The target is a GST C-terminal domain-containing protein from Saccharomycetaceae.

Target sequence: MSNGTLYVKDFPRAILARSLVKYYKIDVKVEDAETSETYKRDCPVGRIPAFVGPNDFILTEIAAINPFLVELISDEKVKKQLLGKDYKERALIAKWISLSNTDFFMTLADIFYMYINRYPYHQDIVDRGFEQLEKVSETYENRLKDHKYLVNDDITLADLLSVTQWAFAVQLCYGPEWRAKYPGIVRWVEAVVASPVLKDEYKDFKLCEKTFSPQKK

Starting minibinder sequence: GETLDELEEKFTELFDEIEEVLDDFDDDDALRRRRSRPSGSDMMEVMRLFFEAFAILRAADDDDDEAMKELRKIYNELQDILERLRRRRRRRR

This is the structural model for those sequences.
């Protein structure tokens, strides 16, 4: 019996969830949300990715969906490695995911929207935003300069989730000058996007050739 | 010649056109969730070029000939991408 349906679109936020299902052969159905009449009926909120299971179980948010999918993997060693081996590792996984998803990615998105006039542009807010991105970069580099991965000696969900957002940034705006400051992050991104779970999704991965260099007016 | 205000308007219109083509693949509110692509590298290049263009627009004066030259180059690159996206859109329909 299927455990439910994972609804995805062809864009980055859904990357890890569909990759986990494919790679680990997780017993859920995967449907394209754009062409699914079932999605429109079962998920009125319209969030992607989304999971719908028996007994009106509806789950959104990548920080929730991905751990839930990993719990469906039959290999207990894989499950413990990805979810965290004890309560401290689980806390660290949650921390790294939160830093990437909120402190880093939402800040980058807000800066982008201000630059393209979708939000009102305020130079002081942009400047604080770039300062925040720098602080999160320093936090990641401080770990990654001396360690291959975020939590322990192998890949966890902290790495798999975070990397989709950092890979976005190093392809978008973090050119050679940024990468020279943060070589640990760069090595980590290249290793994790090449991992068995993610390599198919990142076959066209290419580092940004020019650092975005904002200037005050 | 063309002013910075005129170029800014052209970039804004071009962004709206590219966004419309991209919205056939995804919800128009999904930018933060990363929209579905015709290709991931096309999406990255579009976003990078708009970042660069608007940064120049905000920093330059009308008499900065080098900035104006770079803005026109970026505009042409985005137009090439838009034409490529429109060809792929027609095939998917």
């Amino acid at each position: 019996m299927s455990n439910g349906t994972l609804y995805v679109k062809d864009f980055p936020r859904a990357i890890l969830a569909r990759s986990l299902v494919k790679y680990y052969k997780i017993d859920v159905k995967v449907e394209d949300a754009e062409t699914s009449e079932t999605y429109k009926r079962d998920c009125p909120v319209g969030r992607i990715p989304a999971f719908v299971g028996p007994n009106d179980f509806i789950l959104t948010e990548i920080a929730a969906i991905n751990p839930f999918l990993v719990e469906l993997i039959s290999d207990e060693k894989v499950k413990k490695q990805l979810l965290g081996k004890d309560y401290k590792e689980r806390a660290l996984i949650a921390k790294w995911i939160s830093l990437s998803n909120t402190d880093f990615f939402m800040t980058l998105a807000d800066i982008f929207y201000m630059y393209i006039n979708r939000y009102p542009y305020h130079q002081d807010i942009v400047d604080r935003g770039f300062e925040q991105l720098e602080k999160v970069s320093e936090t990641y580099e401080n770990r990654l300069k001396d360690h291959k991965y975020l939590v322990n000696d192998d890949i966890t969900l902290a790495d798999l989730l975070s990397v989709t957002q950092w890979a976005f940034a190093v392809q978008l705006c973090y050119g050679p000058e940024w990468r020279a400051k943060y070589p640990g992050i760069v090595r980590w991104v290249e290793a994790v996007v090449a991992s068995p779970v993610l390599k198919d999704e990142y076959k066209d991965f290419k580092l940004c050739e020019k650092t975005f260099s904002p200037q005050k007016k | 010649g063309e002013t910075l205000d005129e170029l800014e308007e052209k970039f804004t219109e071009l962004f709206d056109e590219i966004e419309e083509v991209l919205d056939d693949f995804d919800d128009d509110d999904a930018l933060r969730r990363r929209r579905s692509r015709p290709s991931g590298s096309d999406m990255m290049e579009v976003m990078r070029l708009f970042f660069e263009a608007f940064a120049i627009l905000r920093a330059a004066d009308d008499d900065d000939d080098e900035a104006m030259k770079e803005l026109r180059k970026i505009y042409n690159e985005l137009q090439d991408i838009l034409e490529r996206l429109r060809r792929r859109r027609r095939r998917r329909r």

All structures and binding outcomes described here were computed rather than measured.

The first candidate, Arg58Lys, was flagged for a predicted gain in affinity. In the binder's second helix, Arg58 had packed against the target's Tyr115 and Tyr121 and hydrogen-bonded to Asn117 and the backbone of Met114 and Tyr115. Lysine kept the tyrosine packing and the Asn117 bond but gave up the backbone bonds, and the binder shifted. Its slimmer side chain may have allowed a better fit. This design became the parent, the running best on which subsequent mutations were made.

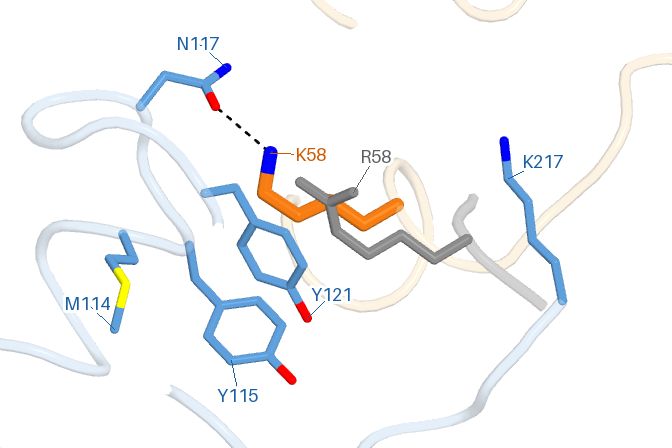
Arg58Lys, with the old side chain in gray, the new one in orange, and target residues including Tyr115, Asn117 and Tyr121 in blue. Each close-up shows one of several predicted models, with close polar atoms joined by dashes; a bond that most other predictions lack is treated as absent in the text.

Ser39His/Met47Val was computed to bind less well than the parent. The binder's loop residue 39 lost a marginal contact with the target's Asp204. In the second helix, Val47 still touched the target's Phe112 but exchanged Phe168 for Leu172, and the binder's Glu52 lost its salt bridge to Lys210. A short, branched valine may fill this aromatic patch less well than methionine, although neither mutation was tested alone.

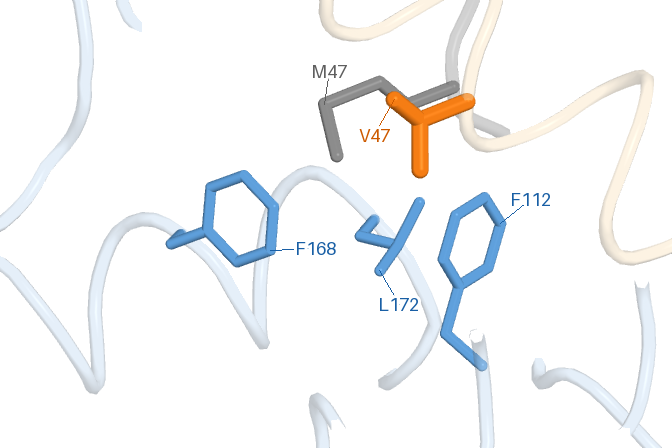
Met47Val beside the target's Phe112, Phe168 and Leu172.

With Asp26Glu, the binder was predicted to engage the target about as readily as before. Asp26, in the first helix, had sat near the target's Asp10, a like charge. The longer glutamate packed against Asp10 and also approached Asp32, so any extra contact may have been offset by repulsion. The parent was kept.

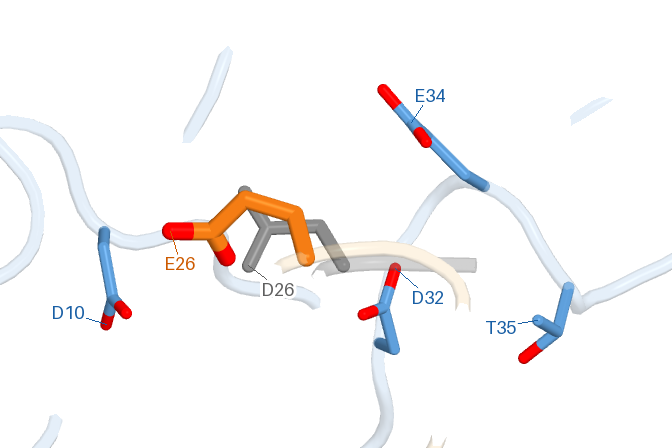
Asp26Glu near the target's Asp10, Asp32 and Glu34.

Phe50Ser was expected to weaken binding. The phenylalanine, in the second helix, had only grazed the target's Ile116, and serine made similarly faint contacts with Phe112, Tyr115 and Ile116. Yet the binder moved, losing the Glu8 bond to the target's Asn117 and the packing of Phe15 on Arg118 and Met44 on Leu172, despite new bonds to Asn117. I suspect that hydrophobic bulk here helped hold the helices in position.

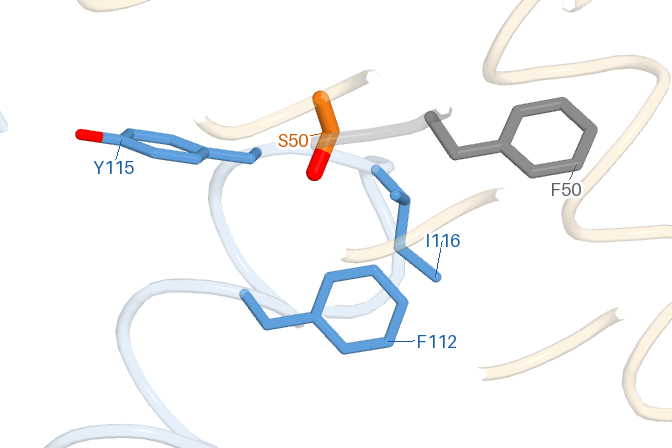
Phe50Ser facing the target's Phe112, Tyr115 and Ile116.

The modelled affinity of Phe54Asp was far lower than the parent's. Phe54, one turn along the same helix, had rested on the target's Tyr115 and Ile116. With aspartate, the binder could not be placed with any confidence, so there were no new contacts to compare. The cost of burying a carboxylate against these largely nonpolar side chains is a plausible cause.

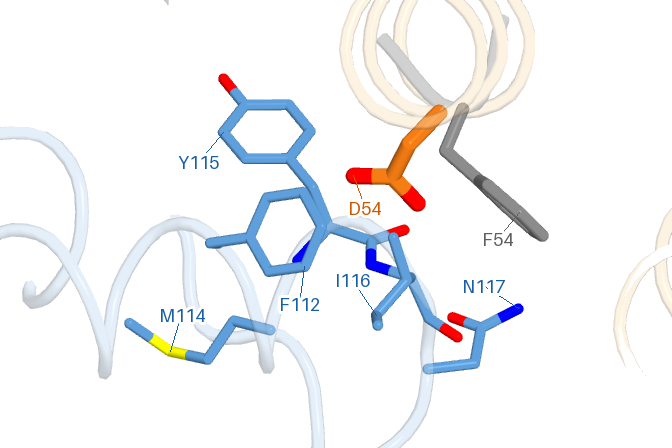
Phe54Asp laid onto the parent's pose, near the target's Tyr115 and Ile116.

For Phe54Leu, affinity was also estimated to be far below the parent's, and again no reliable binding arrangement emerged. Leucine would ordinarily be a reasonable partner for the target's Tyr115 and Ile116, so hydrophobicity alone was evidently not enough. Its branched shape may have fitted where the flat ring had lain only poorly, but the contacts could not settle that.

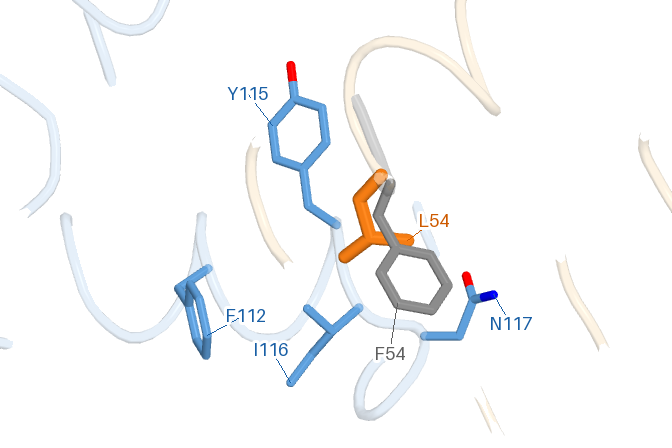
Phe54Leu laid onto the parent's pose, beside the target's Phe112, Tyr115 and Ile116.

Glu8His was flagged for a predicted loss of affinity. Glu8, early in the first helix, had hydrogen-bonded to the target's Asn117, whereas histidine bonded to the backbone of Tyr115. The binder shifted, and its Phe51 left the target's Ile111 and Tyr115 for Phe168, while Met47 moved from Phe168 to Leu172. The new bond apparently came at the expense of well-seated hydrophobic packing.

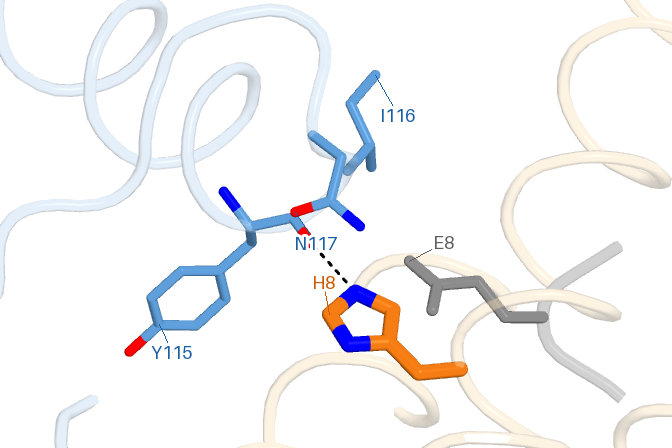
Glu8His with the target's Tyr115, Ile116 and Asn117.

The computed effect of Ala59Ile on binding was unfavorable. Ala59, in the second helix, had touched Gln215 in the target's C-terminal tail. Isoleucine kept that contact and added a backbone hydrogen bond to Lys217, while the binder's Met43 reached the target's Phe11. These gains did not explain the result, though a bulky nonpolar group may be a poor match for so polar a tail.

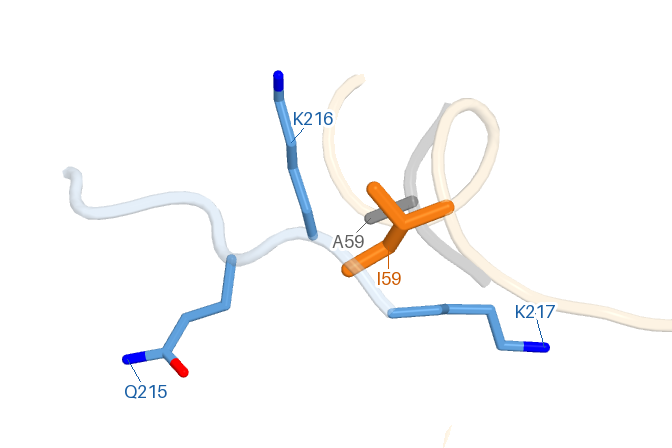
Ala59Ile against the target's Gln215, Lys216 and Lys217.

Carrying Phe54Gly, the binder was predicted to engage the target more readily. The ring's packing on the target's Tyr115 and Ile116 disappeared, leaving only a faint touch on Tyr115, but the binder's Phe50 now packed against Phe112. Removing the side chain may have let the helix settle closer without introducing aspartate's charge or leucine's awkward shape. This candidate became the parent.

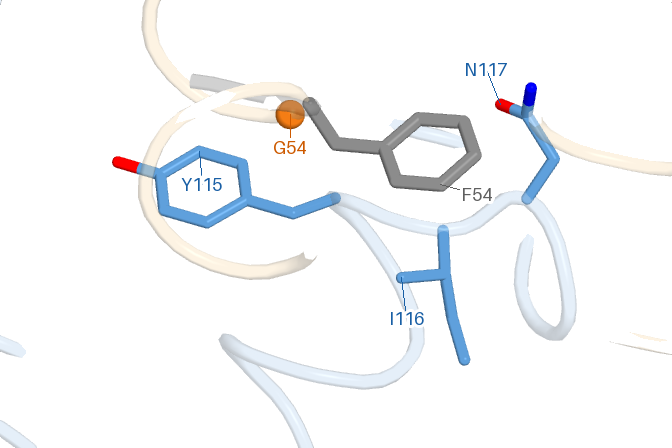
Phe54Gly beside the target's Tyr115, Ile116 and Asn117.

Phe50Leu was expected to leave binding essentially unchanged. Leucine packed on the target's Phe112 just as phenylalanine had. The binder's Arg48 also reached the target's Cys208, and Glu70 formed a salt bridge with Lys210, without evident benefit. Taken with the serine result, this suggested that position 50 needed nonpolar bulk more than aromaticity. Phenylalanine stayed.

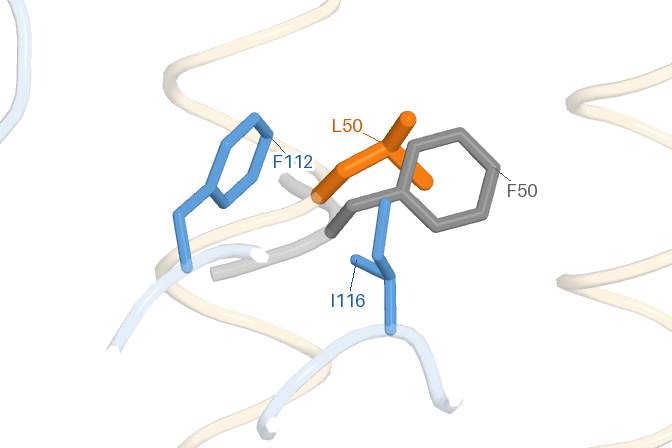
Phe50Leu next to the target's Phe112 and Ile116.

Lys58Glu showed a much lower modelled affinity than the parent. Lysine had lain against the target's Tyr115 and Tyr121 and bonded to Asn117, while the glutamate variant found no dependable placement. Aromatic faces and backbone carbonyls generally favor a cation, so reversing the charge probably made this site inhospitable.

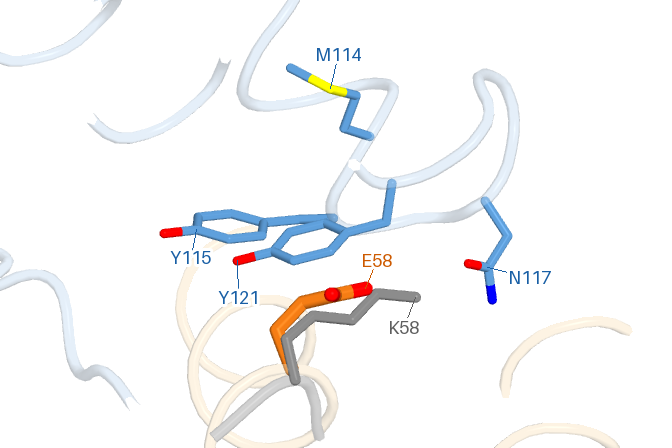
Lys58Glu laid onto the parent's pose, among the target's Met114, Tyr115, Asn117 and Tyr121.

The affinity of Lys58His was estimated to be close to the parent's. Histidine preserved the packing on both target tyrosines but lost the Asn117 bond, and the binder's Asp23 moved away from the like-charged Glu34 of the target. Since histidine is mostly neutral, tyrosine packing without a negative charge seemed to matter more than a full positive charge. Lysine was retained.

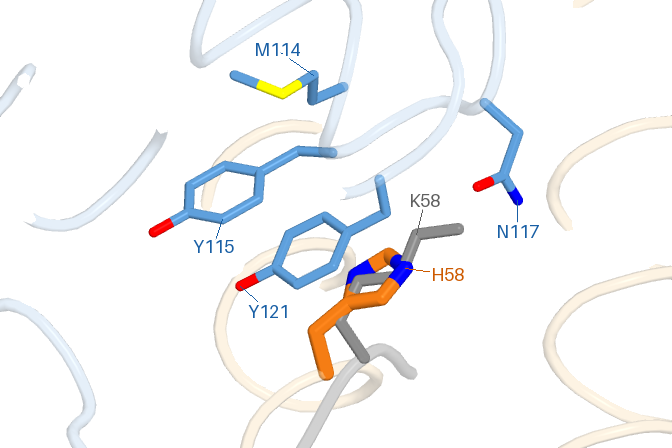
Lys58His with the target's Tyr115, Asn117 and Tyr121.

Asp26Ala was flagged as making little difference to predicted affinity. In this parent, Asp26 only brushed the target's Asp32, Glu34 and Thr35, and alanine did the same. Removing a negative charge near an acidic patch might have helped, but the position was probably too peripheral, consistent with the glutamate result. The mutation was not kept.

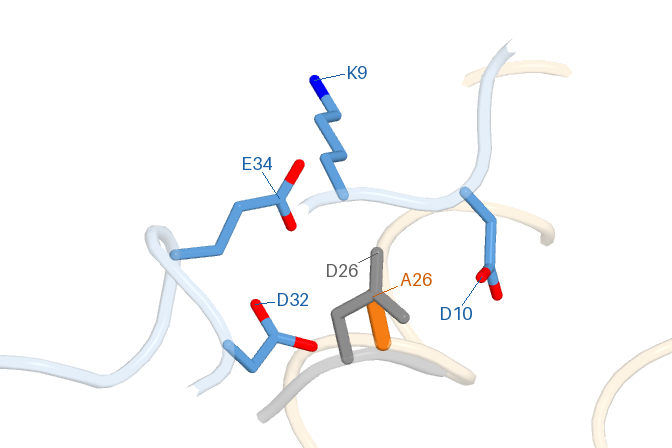
Asp26Ala near the target's Asp10, Asp32 and Glu34.

Arg37His/Ala59Phe was computed to be worse for binding than the parent. In the binder's loop, His37 packed on the target's Asp10, which arginine had scarcely reached. Phe59 extended alanine's contacts with the target's Gln215 and Lys216 to include Gln123 and Lys217. As with isoleucine, more contact with this polar region brought no advantage, though the two mutations could not be separated.

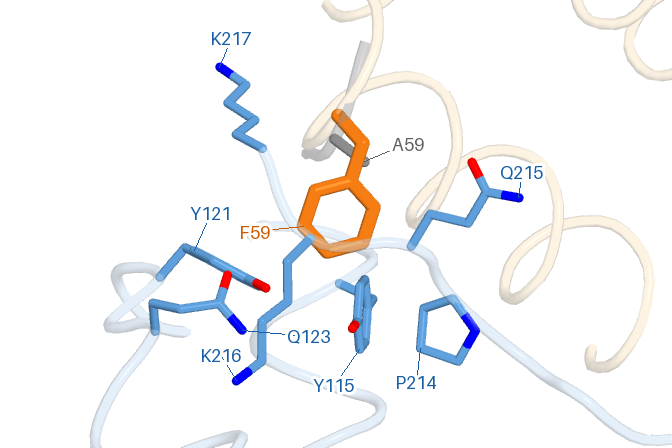
Ala59Phe among the target's Gln123, Gln215, Lys216 and Lys217.

With Asp16Trp, the binder was predicted to engage the target less readily. Asp16, in the first helix, had formed a salt bridge with the target's Arg118. Tryptophan packed against that arginine instead, and the binder's Arg48 gained a bond to the backbone of the target's Gln171. Neither apparently made up for the lost charge pairing.

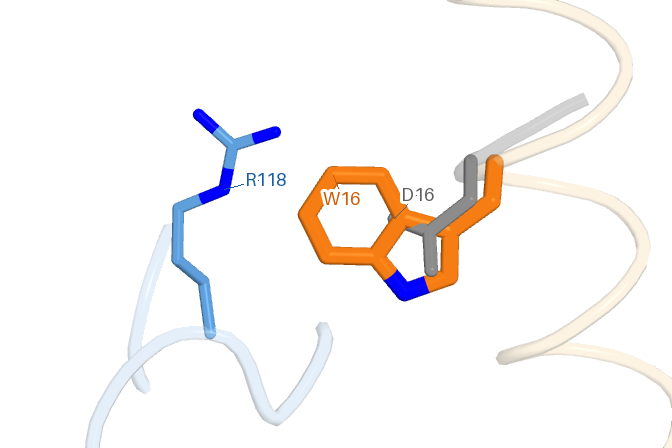
Asp16Trp facing the target's Arg118.

Ser41Gly/Glu52Gln was expected to strengthen binding. Both positions lay in the second helix. Ser41 had made no lasting contact, and glycine just brushed the target's Asp204. Glu52 had by now only a faint association with the target's Lys210 and Phe212, and glutamine had no persistent partner. Such small changes did not explain the gain, and neither mutation could be credited alone. Both were carried forward in the new parent.

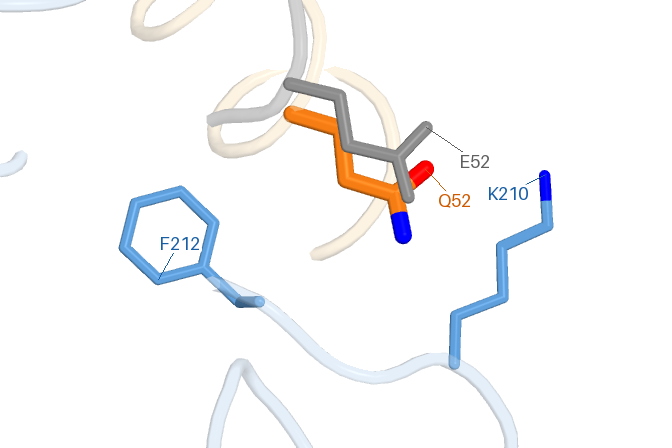
Glu52Gln near the target's Lys210 and Phe212.

The modelled affinity of Asp26Ala/Phe50Leu was lower than that of this parent. Alanine removed a like-charge approach to the target's Asp32 and leucine kept the packing on Phe112, but the binder's Asp16 lost its salt bridge to Arg118. That loss may account for the result, as it seemed to with Asp16Trp. Each mutation had been neutral alone in the previous parent, so either their combination or the changed background mattered.

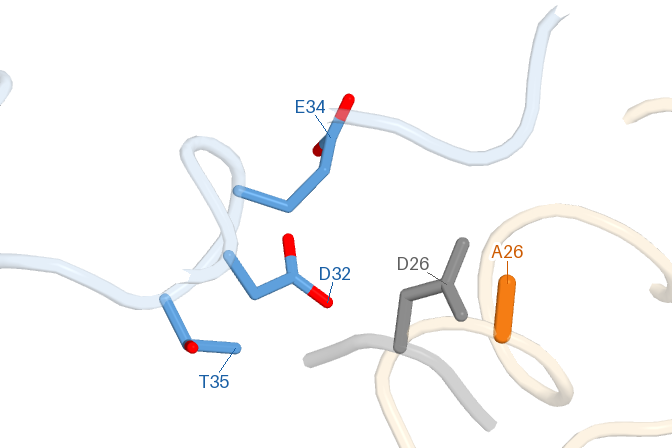
Asp26Ala beside the target's Asp32, Glu34 and Thr35.

The best design overall therefore carried Ser41Gly/Glu52Gln/Phe54Gly/Arg58Lys. It was predicted to bind far better than the starting design, with a confidently modelled interface.

Final sequence: GETLDELEEKFTELFDEIEEVLDDFDDDDALRRRRSRPSGGDMMEVMRLFFQAGAILKAADDDDDEAMKELRKIYNELQDILERLRRRRRRRR

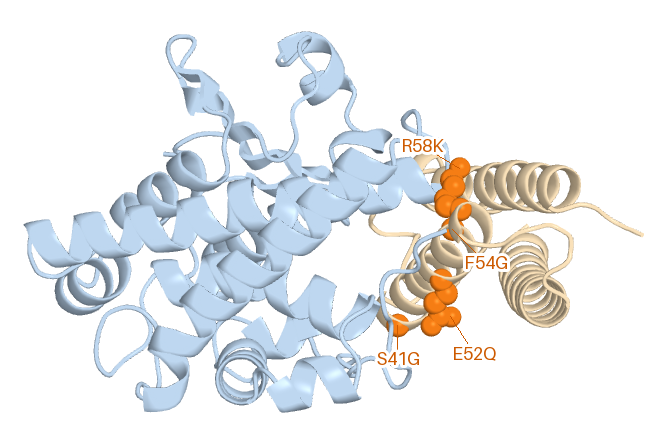
The whole final complex, with the target in pale blue, the binder in pale orange, and side chains that differ from the start as orange spheres.

The predictions favor a binder that lays a hydrophobic helical face across the target's Phe112, Tyr115, Phe168 and Leu172. The binder's Phe51 was central, also reaching Leu108, Ile111, Cys173 and Phe212. Met44, Met47, Arg48 and Ala55 packed around it, and position 50 was best served by a large nonpolar side chain, with phenylalanine the safer choice. Position 54 did best as glycine, and position 58 as lysine against the target's two tyrosines, with histidine a comparable alternative.

On the first helix, the predictions favor Glu8 bonding to the target's Asn117, Phe15 packing on Ile116 and Arg118, and acidic residues at 16 and 19 pairing with Arg118. Gly41 and Gln52 were supported only as a pair, and position 26 was tolerant of single changes. The models argue against aspartate or leucine at 54, a negative charge at 58, a small polar residue at 50, hydrophobic bulk at 59, and changes that break the Arg118 salt bridge or displace Phe51, even when they add contacts elsewhere.